The binder covers a mostly helical surface of the regulatory protein TetR from Clostridium, where aromatic and aliphatic side chains lie beside a charged region rich in glutamates. All structures and outcomes here are computed: a prediction, not an assay, decides each verdict.

Target sequence: MPKTEEQNQKIQDKRKEEILEAALEEFSRKGYSGTKISDIIKRAEISQGLIYHYYKSKEELYLAVIEKSIELSMGLVETIRNSNLKGWAGIYAMTQYLVQWLRSGGEGKVRFFFIQQASMLEPMPVEVKTALAKSMQMLEFTKILIEEAQKEGKVIEGDPRMLATIYWQLLQGIILSDIILDNIGTSNDESNTPDENIILRIIKK

Starting design, an 81-residue minibinder: MNLDDLEPDNLKLALELERFGKELIEREGEDLTPSSFARRFGRKFREIKRKNPGKFSSSSAAEFIFKRLFFEHLVKRYAEQ

Predicted structure:
């Protein structure tokens, strides 16, 4: 007997999530050019027919992974706003969250790395460019928190946009370093990952 | 994200993870550090995923739950240094 339309939609939504997670892993490991749809099929343990039901091309799937990754990143901004964390308290909480999520062994670092790879795609489709541009909201939010923390006397003087920029450059470097150490088999424990207090020294007054 | 939008099997497993995190926070109280919470939460997530192949693969749900619990319960204890 055929399943109901609602049941079919929920089954399809679950399949999409599995495909997107497998695609994230393959794209982040091999890059766009080095990834084949067959690699994603194998990792997701699905049929070839099923994946083509959802995504007509490697490019369409790649964009979907980017959009999902950006959506999750923007969720952090909303969470901090809803927690009424401003200025130094906001920056500190954001930094602490990012460090601890990395330490949980979650897949957040893979997502950060994947977005960095996507920014280097040539040629970059307009849809990819549009999606990646949404990440500027995170920089703007960070700039606002830094401005507030400067008024509190907690962050050093200087252009808050440049301070936000160097802050994110440091975090991206930490994430990349963590991935590299994992890949060469020398990542031992949390003692090799900077904590939030050390990281924040770059801006703390 | 709204966890109620998850497929029923996925939702059940996501709620199991959330319950684990809430119980950990309640049981250990001030003895629970953010680092210890992160490590134990991540271990539980991987355990659920491993025991339920094909049923719980959404790292986005785990991230959403971790973020909520962290900001609702843990961050306030350590943000005021």
């Amino acid at each position: 007997m055929p399943k109901t339309e609602e049941q079919n939609q929920k089954i399809q939504d679950k399949r999409k999530e599995e495909i997107l997670e497998a695609a994230l892993e393959e794209f982040s490991r091999k890059g766009y050019s080095g990834t084949k749809i067959s690699d994603i099929i194998k990792r997701a343990e699905i049929s070839q027919g099923l994946i083509y039901h959802y995504y007509k091309s490697k490019e369409e799937l790649y964009l979907a992974v980017i959009e999902k990754s950006i959506e999750l990143s923007m969720g952090l901004v909303e969470t901090i706003r809803n927690s009424n964390l401003k200025g130094w308290a906001g920056i500190y909480a954001m930094t602490q969250y990012l460090v601890q999520w990395l330490r949980s062994g979650g897949e957040g670092k893979v997502r950060f790395f994947f977005i960095q790879q996507a920014s280097m795609l040539e040629p970059m489709p307009v849809e990819v460019k549009t999606a990646l541009a949404k990440s500027m909201q995170m920089l703007e939010f960070t700039k606002i928190l830094i401005e507030e923390a400067q008024k509190e006397g907690k962050v050093i003087e200087g252009d808050p946009r440049m301070l936000a920029t160097i802050y994110w450059q440091l975090l991206q470097g930490i994430i990349l370093s963590d991935i590299i150490l994992d890949n060469i088999g020398t990542s031992n424990d949390e003692s090799n990952t900077p904590d939030e207090n050390i990281i924040l020294r770059i801006i703390k007054k | 994200m709204n966890l109620d939008d998850l497929e029923p099997d996925n939702l059940k497993l996501a709620l199991e993870l959330e319950r684990f995190g809430k119980e950990l926070i309640e049981r250990e109280g001030e003895d629970l550090t953010p680092s210890s919470f992160a490590r134990r939460f991540g271990r539980k997530f991987r355990e659920i995923k491993r025991k339920n192949p094909g049923k719980f693969s959404s790292s986005s749900a785990a991230e959403f739950i971790f973020k909520r619990l962290f900001f609702e319960h843990l961050v306030k204890r350590y943000a005021e240094q």

The binder meets this surface through helices 2 and 3. Each trial adds mutations to the template, the best binder so far, and is compared with it.

## Trial 1

Phe66→Val + Ala79→Trp changes a helix 3 ring lying against target Tyr97, Gln100 and Trp101, and an alanine without steady contact. The predicted effect is strongly negative. The binder can no longer be placed confidently; valine may underfill the site, though the tryptophan could also contribute.

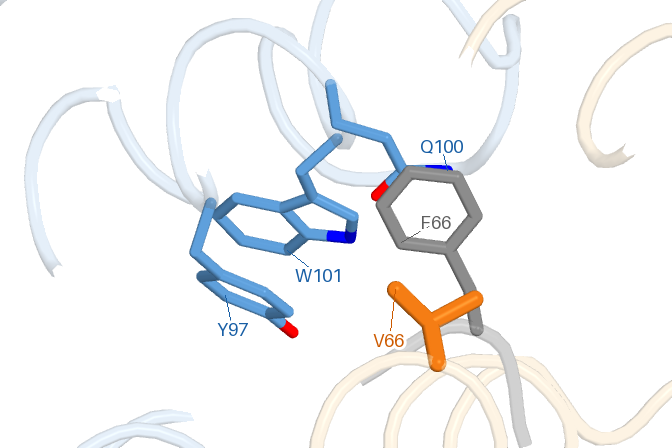
Phe66→Val beside target Tyr97, Gln100 and Trp101, with the old side chain gray, the new one orange and target residues blue. Only one of the repeated predictions is pictured each time, with dashes for its possible hydrogen bonds; some don't hold up in repeat predictions, and the text doesn't count them.

## Trial 2

Phe70→Leu + Phe71→Tyr alters neighboring rings on helix 3. The first touches target Gln96, Tyr97 and Gln100, the second target Leu76, Thr79, Ile80, Leu85 and Tyr97. The variant ranks far worse, with no reliable pose. Losing a ring or pushing a hydroxyl into a nonpolar patch could be responsible.

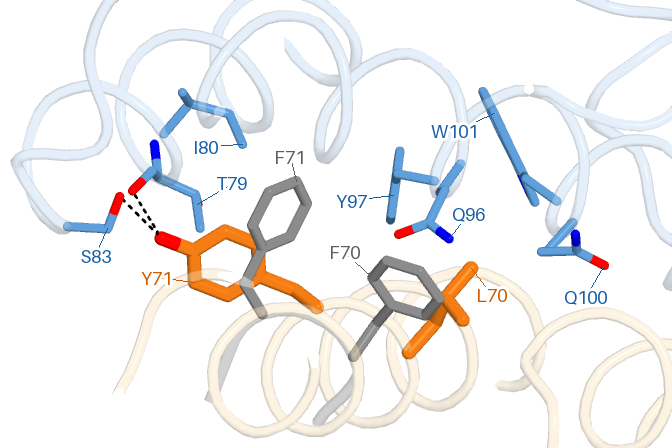
Phe70→Leu + Phe71→Tyr near target Thr79, Ile80, Gln96, Tyr97 and Gln100.

## Trial 3

Lys55→Tyr + Phe71→Ile changes a loop residue without steady contact and the ring on that nonpolar patch. Predicted affinity is much lower. Although Tyr55 reaches target Lys14, Ile71 touches only target Thr79 and Ala93, suggesting that it is too short to span the patch.

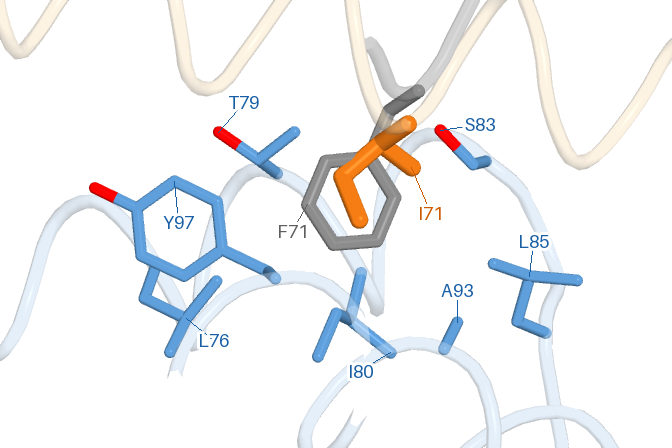
Phe71→Ile among target Leu76, Thr79, Ile80, Leu85, Ala93 and Tyr97.

## Trial 4

Ser57→Asn + Lys67→Arg replaces a loop serine grazing target Glu18 and Glu21, and a helix 3 lysine resting on target Leu76, Thr79 and Tyr97. The pair is computed to be favorable and enters the template. Arg67 keeps that packing, adds target Gly75, and hydrogen-bonds to target Thr79 and the Leu72 backbone. Asn57 has no steady partner, so arginine's reach and extra donors are the likelier, though unproven, explanation.

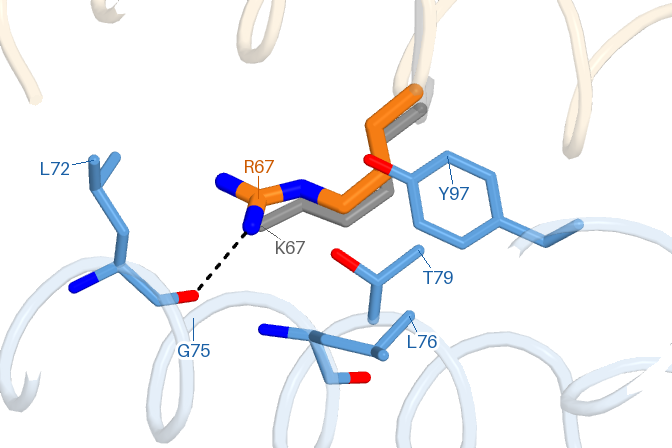
Lys67→Arg beside target Leu72, Gly75, Leu76, Thr79 and Tyr97.

## Trial 5

Asp5→Gln + Glu7→Arg + Pro8→Gln + Phe56→Leu mainly alters the N-terminus. Glu7 lies against target Lys14 and Glu18, Asp5 and Pro8 brush that lysine, and Phe56 has no steady contact. The design ranks far worse. Arg7 still touches target Lys14, while binder Ser35, Arg67 and Lys76 lose hydrogen bonds. The local contacts do not explain so large a drop.

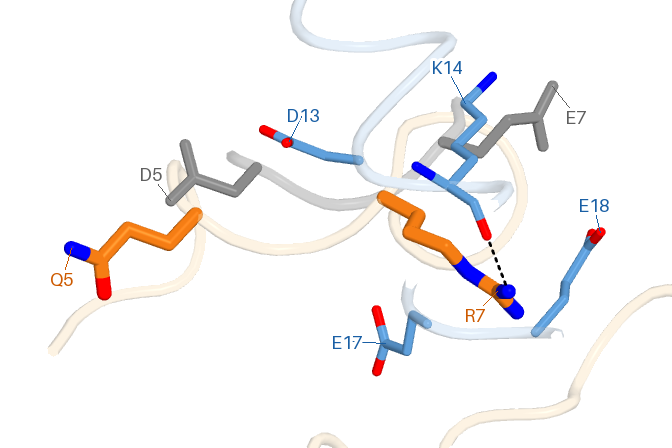
Asp5→Gln + Glu7→Arg near target Lys14 and Glu18, with the old binder laid onto the new pose.

## Trial 6

Phe56→Asn + Phe71→Met + Lys76→His + Tyr78→Trp revisits the loop phenylalanine and the nonpolar patch. On helix 3, Lys76's backbone bonds to target Gln96, and Tyr78 touches target Trp88 and Tyr92. This variant is expected to be a weaker binder. Asn56 meets target Glu18, Trp78 moves to target Gln96, and His76 loses the bond. Met71 retains only target Thr79 and Tyr97, again suggesting incomplete coverage.

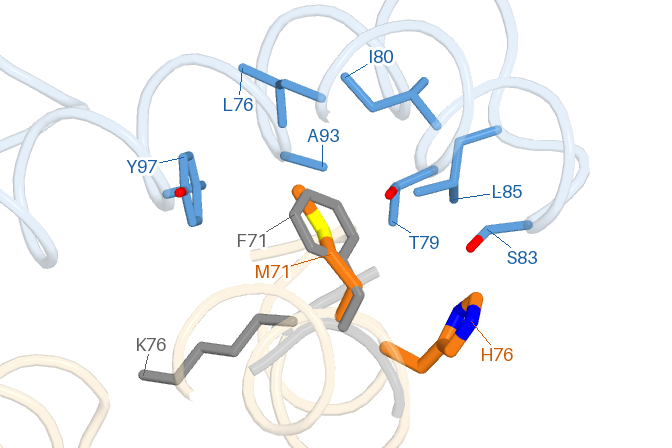
Phe71→Met + Lys76→His with target Leu76, Thr79, Ile80, Leu85 and Tyr97.

## Trial 7

Arg46→Tyr + Glu63→Met + Lys76→Gln + Gln81→Phe alters several polar contacts and the free C-terminus. Arg46, on helix 2, bonds to the target Ser104 backbone, Glu63 on helix 3 touches target Trp101 and pairs with Arg111, and Lys76 bonds to target Gln96. The predicted effect is negative. Tyr46 bonds to the target Gly106 backbone, while Gln76 and Phe81 lack steady partners. Met63 lies against target Leu72 and Trp101, which may not repay the lost salt bridge.

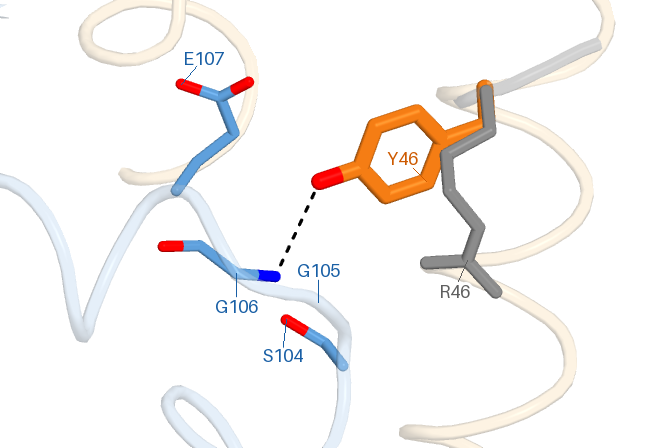
Arg46→Tyr beside target Ser104, Gly105, Gly106 and Glu107.

## Trial 8

Phe45→Tyr + Tyr78→Glu changes a helix 2 ring touching target Glu107 and the ring against target Trp88 and Tyr92. Predicted affinity is about the same, and the template stays. Tyr45 hydrogen-bonds to target Glu107, while Glu78 loses contact. The effects may cancel, or both may be small.

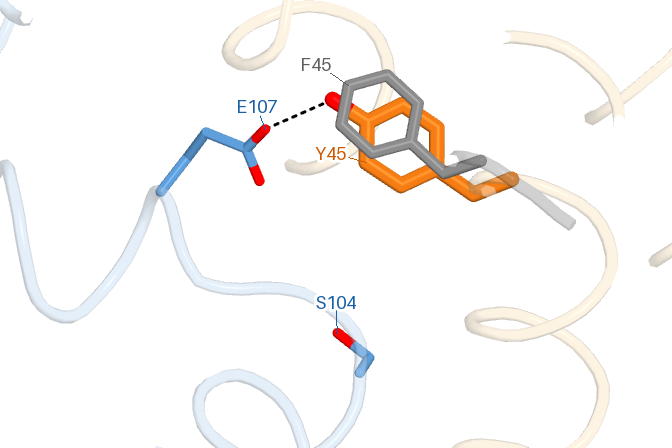
Phe45→Tyr near target Ser104 and Glu107.

## Trial 9

Arg46→Asn + Ser60→Asp replaces the arginine bonded to target Ser104 and a helix 3 serine bonded to target Glu21. The pair is computed to be unfavorable. The pose shifts and Asn46 loses contact. Asp60 forms a salt bridge with target Lys68 but sits near target Glu17 and Glu21, where repulsion plausibly outweighs that gain.

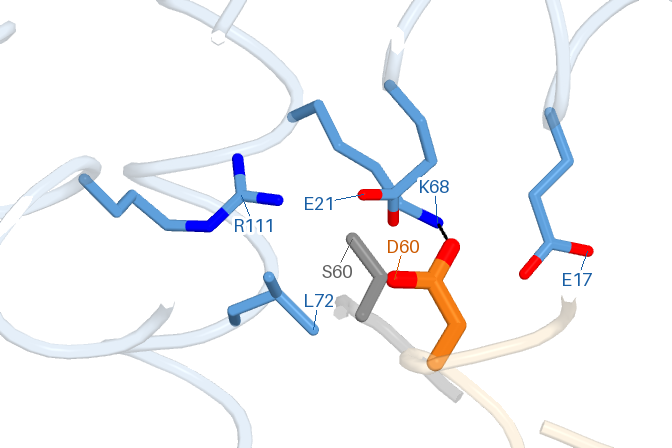
Ser60→Asp among target Glu17, Glu21 and Lys68.

## Trial 10

Pro8→Val + Phe45→Ser + Arg46→Met + Glu63→Phe changes residues that meet target Lys14, Glu107, Ser104 and Arg111, respectively. The result is expected to be a much weaker binder. Val8, Ser45 and Met46 make no steady contact. Phe63, like methionine earlier, touches target Leu72 and Trp101 but cannot form the salt bridge, a likely part of the cost.

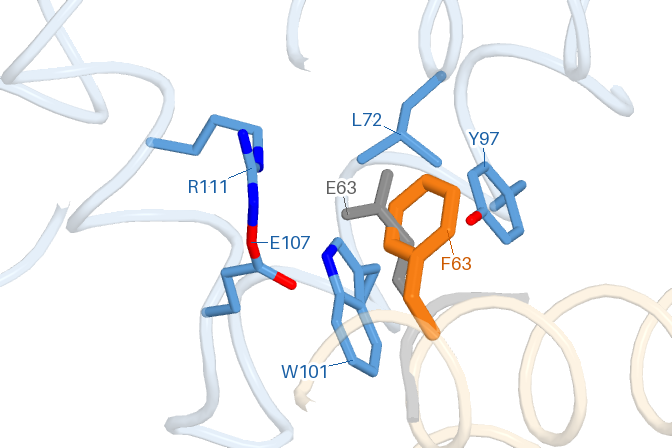
Glu63→Phe beside target Leu72, Trp101 and Arg111.

## Trial 11

Leu6→Arg + Arg46→Pro + Glu63→Arg + Phe66→Gly alters a loop leucine against target Glu17, along with the partners of target Ser104, Arg111 and Trp101. The design ranks far worse, and its placement is uncertain. Proline and glycine may destabilize their helices, and Arg63 would probably repel target Arg111.

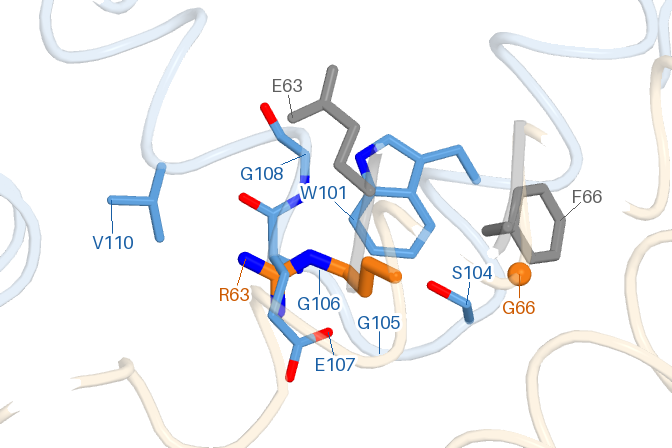
Glu63→Arg + Phe66→Gly near target Trp101, Ser104 and Glu107, with the variant laid onto the earlier pose.

## Trial 12

Met1→Asn + Asp4→Ile + Arg39→Tyr + Gly54→Tyr changes residues with only glancing contacts: Met1 with target Glu17 and Lys68, the others with target Lys14, Arg103 and Glu45, respectively. Predicted affinity is much lower. Tyr54 settles against target Glu45, Asn1 and Tyr39 lose contact, and distant binder Lys76 and Arg77 lose hydrogen bonds. No clear cause emerges.

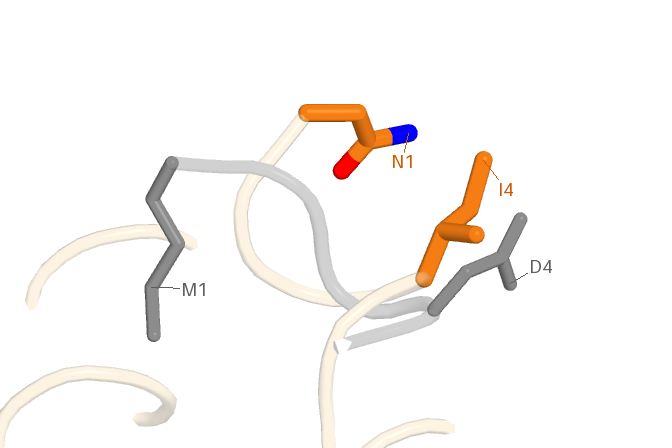
Met1→Asn + Asp4→Ile, with the old binder laid onto the new pose and no target residue close enough to draw.

## Trial 13

Gly42→Tyr + Ala62→Ile + Arg67→Leu + Phe70→Ile replaces small residues skimming target Ser104 and Trp101, the arginine bonded to target Leu72 and Thr79, and the ring over target Gln96, Tyr97 and Gln100. The set is computed to be unfavorable. Tyr42 rests on target Ser104, and Ile62 lacks steady contact. Leu67 keeps the packing without the hydrogen bonds, and Ile70 gives up target Gln96; either loss could matter.

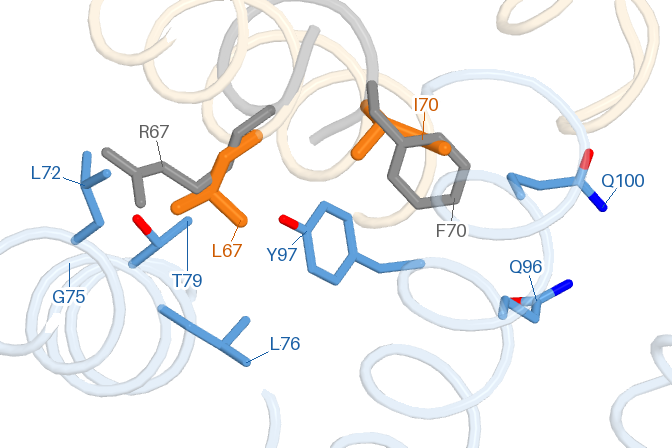
Arg67→Leu + Phe70→Ile with target Leu72, Thr79, Gln96, Tyr97 and Gln100.

## Trial 14

In Ser35→Glu + Phe45→Leu + Ser59→Ala + Glu80→Ala, only Glu80 starts without a partner. Ser35's backbone bonds to target Gln100, Phe45 touches target Glu107, and Ser59 bonds to target Glu21 and Arg111. The predicted effect is positive, and all four mutations carry forward. Glu35 lies against target Gln100, Leu45 loses contact, and Ala59 keeps a backbone bond to target Glu21. Binder Leu74 and Tyr78 gain target Ala93 and Leu85, respectively, so added nonpolar packing may contribute.

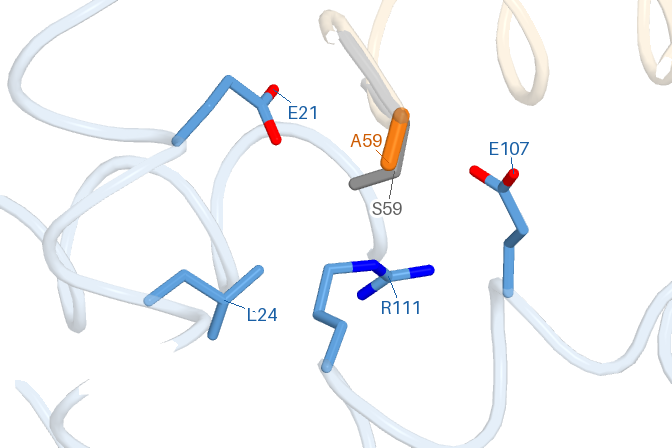
Ser59→Ala among target Glu21, Leu24, Glu107 and Arg111.

## Trial 15

Pro34→Leu + Glu72→Pro changes a helix 2 proline against target Gln96 and a helix 3 glutamate without steady contact. The design ranks better and becomes the template. Leu34 only grazes target Gln96 and Gln100, and Pro72 has no partner. Binder Ala62 gains target Glu107, Phe66 gains target Ser104, and Arg67 trades its bond to target Thr79 for one to Tyr97. Since proline usually strains a helix, the benefit may be indirect, through subtle repacking.

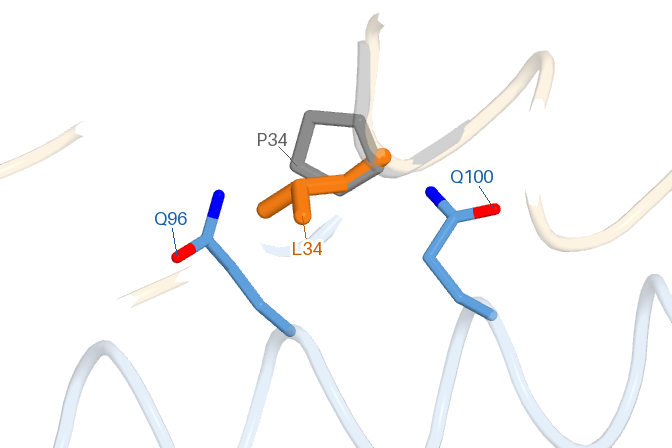
Pro34→Leu beside target Gln96 and Gln100.

## The final design

The best design is that of trial 15, which also carries the mutations of trials 4 and 14. It ranks far better than the start, and its interface is confidently predicted.

Final sequence: MNLDDLEPDNLKLALELERFGKELIEREGEDLTLESFARRFGRKLREIKRKNPGKFNSASAAEFIFRRLFFPHLVKRYAAQ

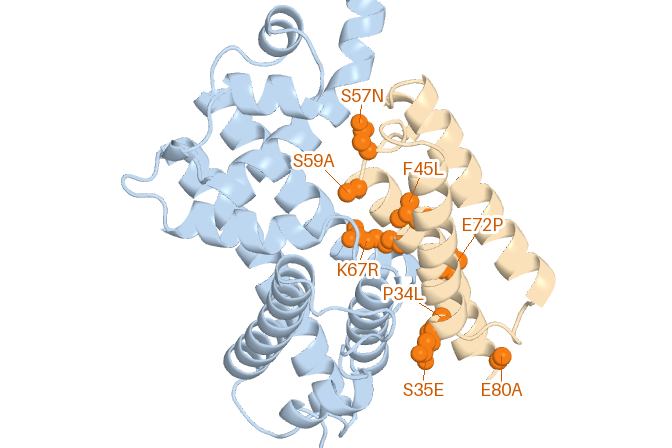
The final complex, with the target pale blue, the binder pale orange and side chains that differ from the start as orange spheres.

Every trial combines mutations, so individual preferences are inferences. The predictions favor an interface carried by binder helix 3, with Phe66 and Phe70 against target Tyr97 and Gln100, and Phe71 spanning the target patch around Leu76, Ile80 and Leu85. Binder Leu74, Val75 and Tyr78 extend that packing.

Around this core, they favor arginine at binder position 67 for both packing and hydrogen bonding, glutamate at 63 opposite target Arg111, and a small neutral donor, serine, at 60 beside target Glu17 and Glu21. Alanine suffices at 59. Every variant replacing binder Arg46 ranks worse, although it has no steady contact in the final model.

The predictions discourage replacing the three core phenylalanines, trading the salt bridge at binder position 63 for hydrophobic bulk, placing an acid at 60, and treating the lightly touching N-terminus as free to change.